Biochemist: This nanobody covers a strand, a helical stretch and the adjoining loops of a CheW-like domain-containing protein from Nitrosococcus.

The target is MSPDSIAMTSLRRLIGYQVQHQGIPCQIVEVLEEGPVLVLQEIACNRVIQPDQFGKARRWVPQILEIRVRGSSGQLTPGFLDLGVVQFLLP

The starting binder is QVQLVESGGGLVQAGGSLRLSCAASGSLSDFLSVGWYRQAPGKERELVAAIIITDDTTYYADSVKGRFTISRDNAKNTVYLQMNSLKPEDTAVYYCAAIDKSYRRAYWGQGTQVTVSS

Predicted starting complex, target first:
Amino acid sequence: MSPDSIAMTSLRRLIGYQVQHQGIPCQIVEVLEEGPVLVLQEIACNRVIQPDQFGKARRWVPQILEIRVRGSSGQLTPGFLDLGVVQFLLP
Amino acid sequence: QVQLVESGGGLVQAGGSLRLSCAASGSLSDFLSVGWYRQAPGKERELVAAIIITDDTTYYADSVKGRFTISRDNAKNTVYLQMNSLKPEDTAVYYCAAIDKSYRRAYWGQGTQVTVSS
Repeated sequence: MSPDSIAMTSLRRLIGYQVQHQGIPCQIVEVLEEGPVLVLQEIACNRVIQPDQFGKARRWVPQILEIRVRGSSGQLTPGFLDLGVVQFLLP
Repeated sequence: QVQLVESGGGLVQAGGSLRLSCAASGSLSDFLSVGWYRQAPGKERELVAAIIITDDTTYYADSVKGRFTISRDNAKNTVYLQMNSLKPEDTAVYYCAAIDKSYRRAYWGQGTQVTVSS
């Protein structure tokens, strides 16, 4: 049983959970094994969408974000720490 | 939606104690876990202590083991962090975060400042 396999199982339990990224609500939609990486999708909000410089209304389009869990030295990244879910990974 | 409100921060001399509270607007039984994080100026946020609500398993960062204790009071829907033998290095804004299984969402509190003077 590898440590990466155990960590991936824990991280995959977060799929479907909502978190905030830079103040924007997002849903965790996938976990990629290399990294690992959390794939987040922005959730639509009630904010008024302002016209662009050509007068056309901007339609809100959900962004897909990738948050690496660990950096090159194996340390937890600031992006992951800011999601508030590290306790989900504890034994 | 759940709201988390931290309280109990303040100024304390080294060697002193503080108890932080994280009051939830909903039932603690709806959480998977609650964690206390801290962030000092110029540093990255770090997990300090956590409790797994389903079985009361606790975690402590090495820097606080033996000095800090996480606990909960289900009747008050509150999680506590008892901080003893405080050091200037413990100075930070402390945040609670909860993972709610009913709404499948992580929540942050607003933070409470702890300042430990030497």

How do they meet?

Structural biologist: Every structure and effect on binding here is computed, not measured. Numbering is sequential, not by an antibody scheme. The binder's CDR3 pairs its backbone with target Q18, while framework Y37 and W108 cover much of target D82 to Q87.

Biochemist: The first binder mutant is A50D with I99R. What happens?

Structural biologist: A50 in CDR2 grazes target Q87 and L90; I99 in CDR3 rests against Y17, V85, Q87 and F88. The pair is expected to hurt badly. No reliable pose emerges, perhaps because charges this size fit a largely hydrophobic patch poorly.

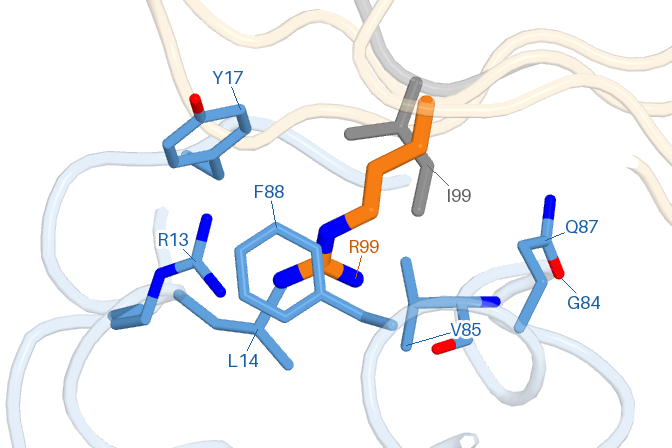
I99R on the earlier pose near target Y17 and F88, with the old side chain gray, the new orange and target residues blue. These views use one predicted model apiece and draw its polar contacts as dashes; the text counts only contacts that most of the models share.

Biochemist: What about S33Q with A97S?

Structural biologist: S33 in CDR1 touches target Q87, which also hydrogen-bonds to the backbone of CDR3's A97. These are expected to hurt greatly. Placement becomes uncertain; larger side chains may crowd Q87.

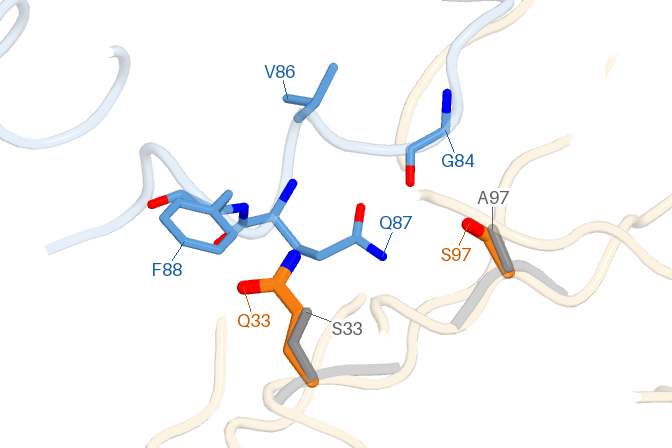
S33Q and A97S on the earlier pose, near target Q87.

Biochemist: And L32T with R104I?

Structural biologist: L32 in CDR1 contacts target Y17 and F88. R104 in CDR3 lies against Y17 and hydrogen-bonds to the I15 and Q18 backbones. The mutant is expected to hurt severely. It has no dependable pose, possibly in part because isoleucine's side chain cannot donate a hydrogen bond.

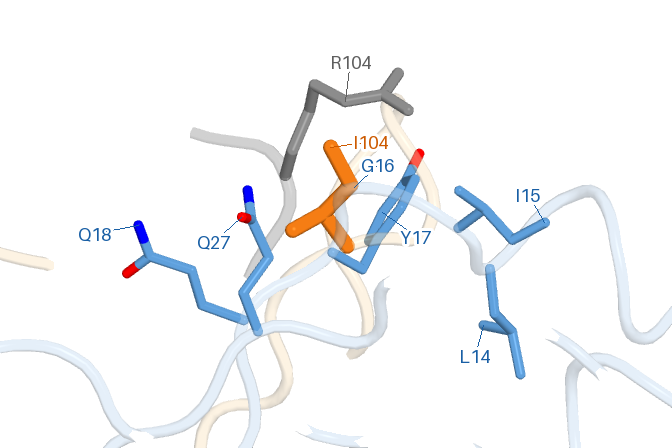
R104I on the earlier pose, near target I15, Y17 and Q18.

Biochemist: A50N with D100A?

Structural biologist: A50 skims target Q87 and L90, and CDR3's D100 skims Y17. Replacing both is expected to hurt a great deal. The binder sits differently, with N50 brushing target Q27 and Q41 and A100 making no steady contact. Such light original contacts don't explain the shift.

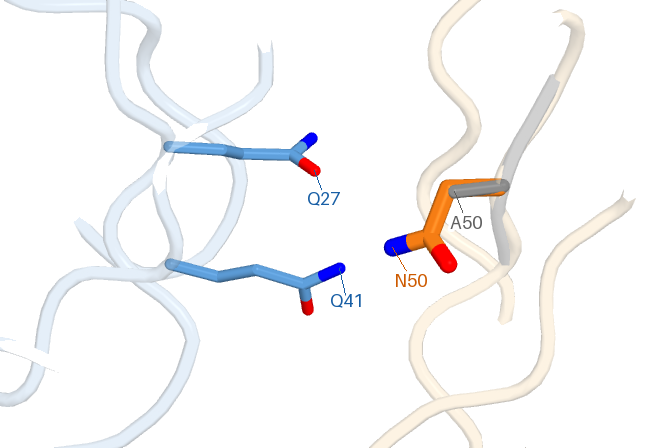
A50N near target Q27 and Q41, with the old binder laid onto the new pose.

Biochemist: How does L32I with D100P fare?

Structural biologist: L32 leans on target Y17 and F88, while D100 just reaches Y17. This is expected to hurt sharply. No convincing complex forms; earlier branching or proline's rigidity might distort the loops.

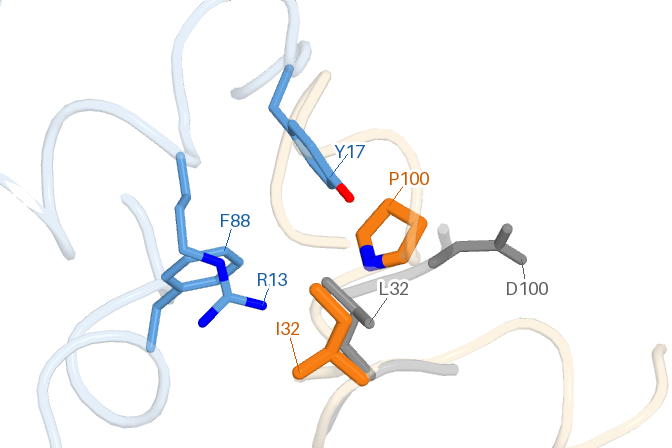
L32I and D100P on the earlier pose, near target Y17 and F88.

Biochemist: Take L32R, I99V, D100E and R104K together.

Structural biologist: All four original residues border target Y17, and L32 and I99 also meet F88. The set is expected to hurt heavily. The pose is unresolved, plausibly because those rings lose hydrophobic cover.

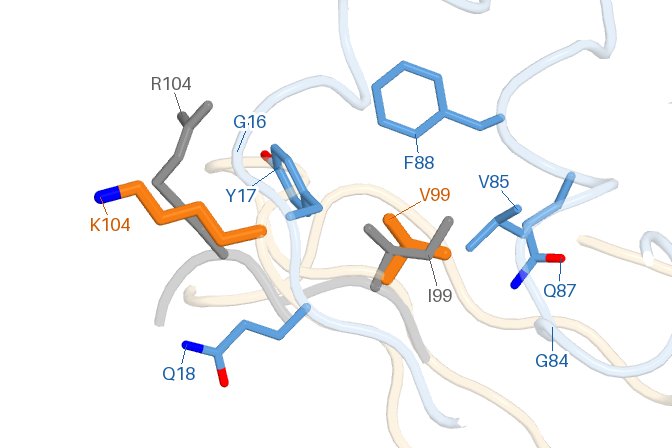
I99V and R104K on the earlier pose, near target Y17 and F88.

Biochemist: What of L28I with D30S?

Structural biologist: Neither CDR1 residue steadily touches the target. The pair is expected to help, and this mutant becomes the incumbent. The new residues also stay clear, though binder A97 now touches target G84. Any benefit is probably indirect.

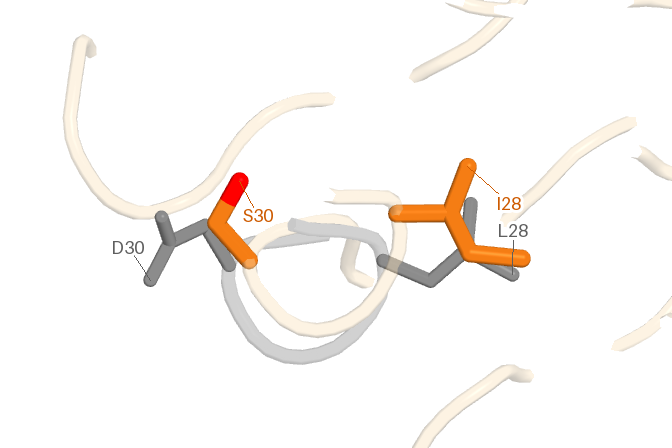
L28I and D30S, with no target residue close enough to draw.

Biochemist: And L32P, S33D, I52L and R105N?

Structural biologist: L32 meets target Y17 and F88, S33 meets Q87, and CDR3's R105 hydrogen-bonds to Q18; I52 in CDR2 has no steady partner. The substitutions are expected to hurt greatly. Docking is uncertain, perhaps because proline and aspartate disturb CDR1.

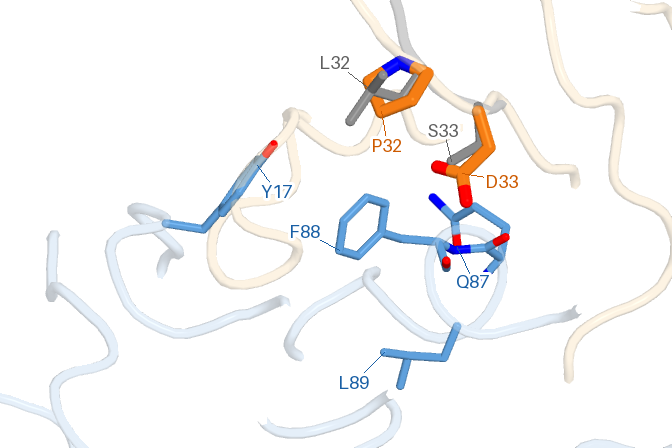
S33D and L32P on the earlier pose, near target Q87 and F88.

Biochemist: A97L with D100E?

Structural biologist: A97 sits against target G84 and bonds to Q87 through its backbone; D100 grazes Y17. Compared with the incumbent, this is expected to hurt badly. There is no trustworthy pose, and leucine may simply be too big here.

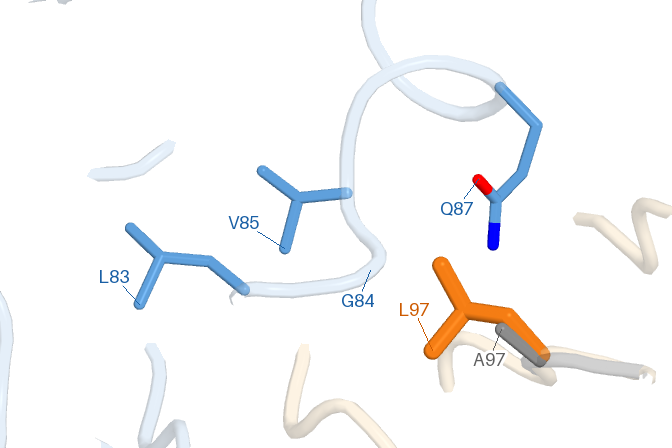
A97L on the earlier pose, near target G84 and Q87.

Biochemist: How about L32F with Y59W?

Structural biologist: L32 contacts target Y17 and F88, and CDR2's Y59 contacts L90. Enlarging both is expected to hurt severely. The binder finds no clear position, suggesting that at least one ring fits poorly.

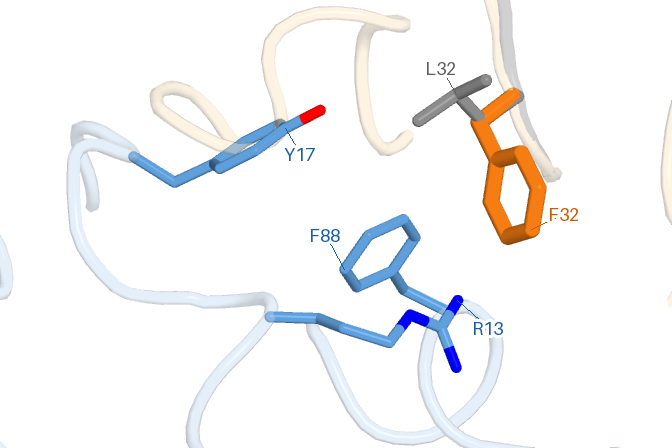
L32F on the earlier pose, near target Y17 and F88.

Biochemist: And R105T with A106V?

Structural biologist: Both CDR3 residues hydrogen-bond to target Q18, A106 backbone to backbone. The pair is expected to help and joins the incumbent. T105 still touches Q18, without the hydrogen bond. V106 keeps the backbone pairing and adds target V19 and G84, while binder L47 reaches L90. Valine's extra packing may outweigh A97 losing target G84 and Q87, and I99 losing V85, but neither substitution is tested alone.

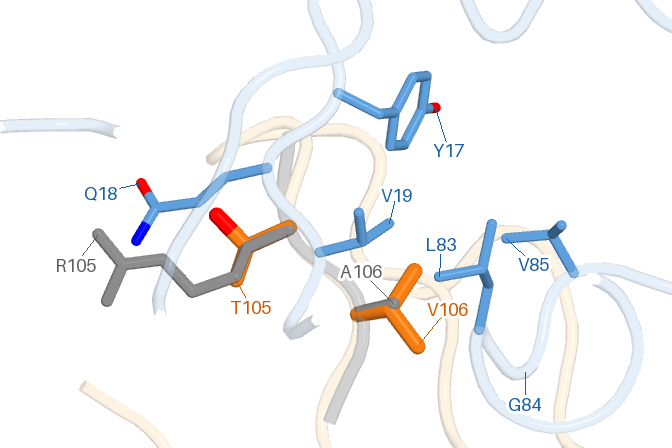
A106V and R105T near target Q18, V19 and G84.

Biochemist: What about L32N, T54E, I99P and Y103R?

Structural biologist: L32 now touches target F88, and I99 touches Y17, Q87 and F88. T54 in CDR2 and Y103 in CDR3 lack steady contacts. Together the four are expected to help, so all are carried forward. N32 retains F88, P99 retains Y17 and F88, and E54 and R103 stay clear. Binder S33 gains a hydrogen bond to Q87. Proline might stiffen CDR3, though credit cannot be assigned.

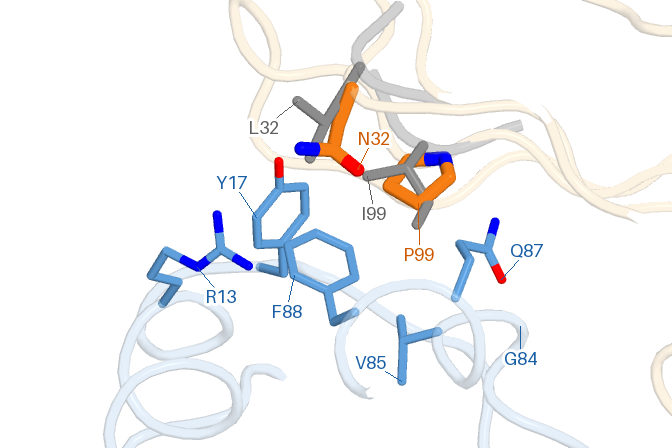
I99P and L32N near target Y17, Q87 and F88.

Biochemist: S33F with T105S?

Structural biologist: S33 packs against and hydrogen-bonds to target Q87, and T105 rests on Q18. This is expected to hurt heavily. No reliable pose remains; phenylalanine lacks serine's hydroxyl and probably crowds the site.

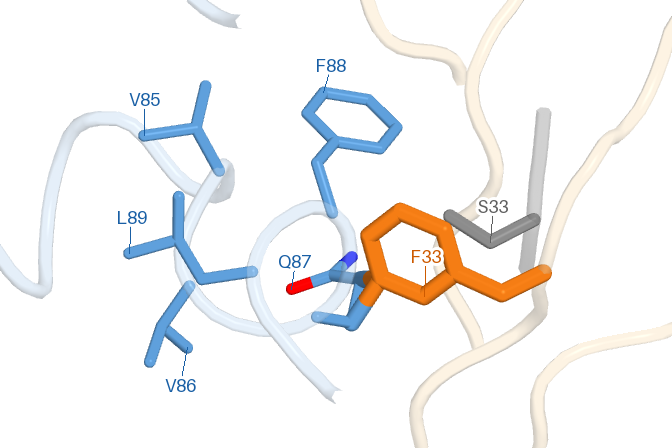
S33F near target Q87 and F88.

Biochemist: And S33G with R104D?

Structural biologist: S33 bonds to target Q87, while R104 touches G16 and bonds to the I15 and Q18 backbones. Exchanging them is expected to hurt greatly. G33 hardly reaches Q87, and D104 keeps only the Q18 pairing. Losing those side-chain interactions likely matters, even though binder A97 regains its bond to Q87.

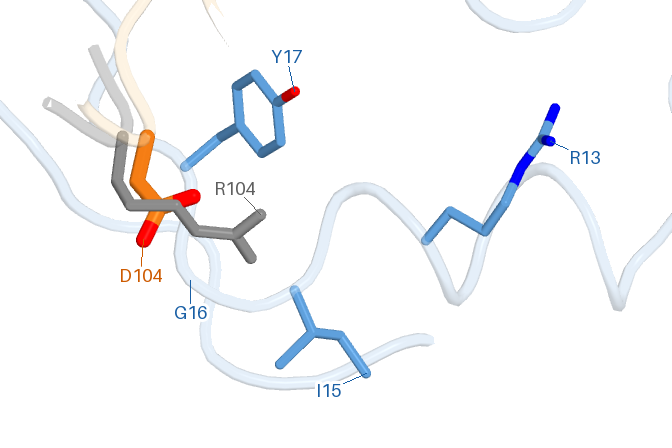
R104D near target I15 and G16.

Biochemist: How do N32W, G35V, P99D and R104K fare?

Structural biologist: N32 touches target F88, CDR1's G35 grazes Q87, P99 covers Y17 and F88, and R104 holds I15, G16 and Q18. The mutant is expected to hurt. Yet W32 adds target R13 and Q87, V35 packs against Q87, D99 hydrogen-bonds to it, K104 adds Y17, and binder Y59 reaches P91. The cost may lie in lost packing: binder position 99 on Y17, S33 on Q87 and W108 on D82.

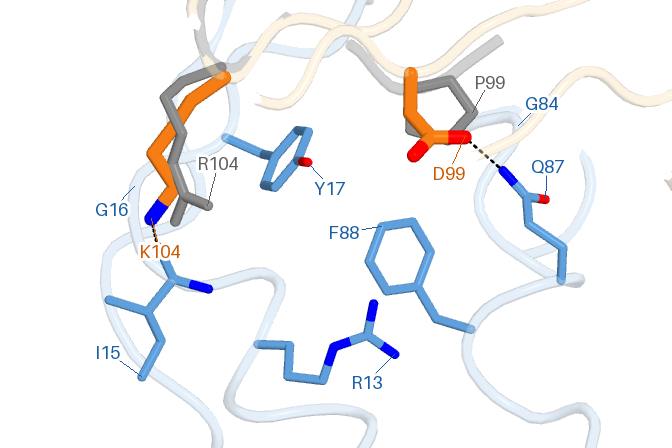
R104K and P99D near target I15, Y17 and Q87.

Biochemist: What of D100Q with R104K?

Structural biologist: D100 brushes target Y17, and R104 engages I15, G16 and Q18. The pair is expected to make little difference, so the incumbent stays. Q100 still brushes Y17, K104 keeps arginine's contacts and adds Y17, and binder W108 loses its packing on D82. Lysine seems an adequate stand-in, being similarly long and positive.

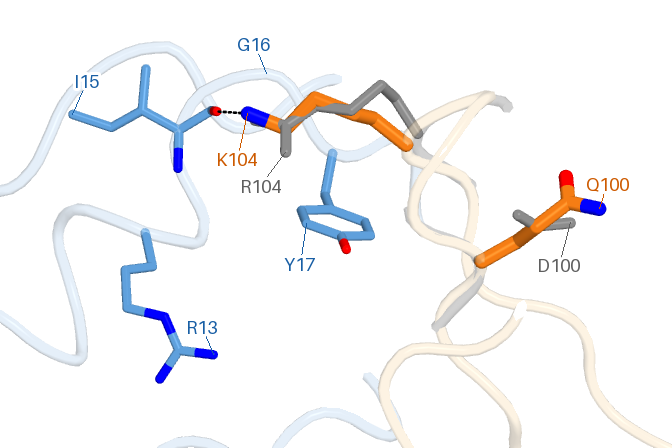
R104K and D100Q near target I15, G16 and Y17.

Biochemist: Which design comes out best?

Structural biologist: The one carrying L28I, D30S, L32N, T54E, I99P, Y103R, R105T and A106V. Together they are expected to help greatly over the start, and the interface is confidently predicted.

Its sequence is QVQLVESGGGLVQAGGSLRLSCAASGSISSFNSVGWYRQAPGKERELVAAIIIEDDTTYYADSVKGRFTISRDNAKNTVYLQMNSLKPEDTAVYYCAAPDKSRRTVYWGQGTQVTVSS

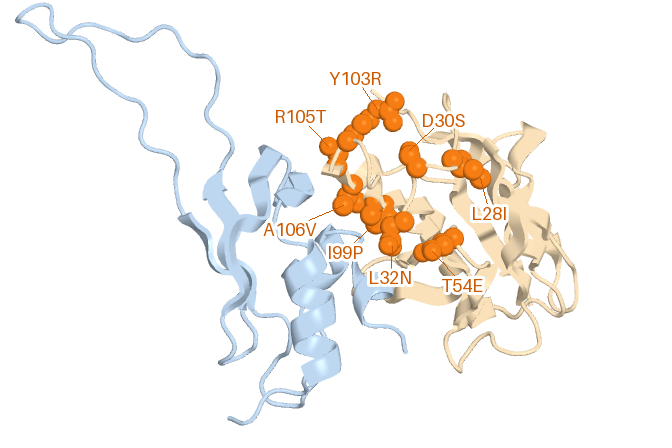
The final complex, target pale blue and binder pale orange, with side chains that differ from the start as orange spheres.

Biochemist: So what does this target want from a binder?

Structural biologist: The predictions favor an aromatic and hydrophobic framework face, with binder Y37, L47 and W108 over target D82 to Q87. Around it, binder E44 meets P78, R45 forms a salt bridge with D82, and Y59 meets L90. Those framework positions are never varied, so their alternatives are unknown.

Along the target strand, they favor backbone pairing with Q18 from binder positions 104 and 106, with a long positive hydrogen-bond donor at 104 and a compact hydrophobe such as valine at 106. They also favor serine at 33 for target Q87, alanine at 97, and modest, uncharged side chains at 32 and 99 beside target F88.

They disfavor mutants with bulk at 32, 33 or 97, charge at 99, or an acid at 104, although each of those lessons comes from combined substitutions.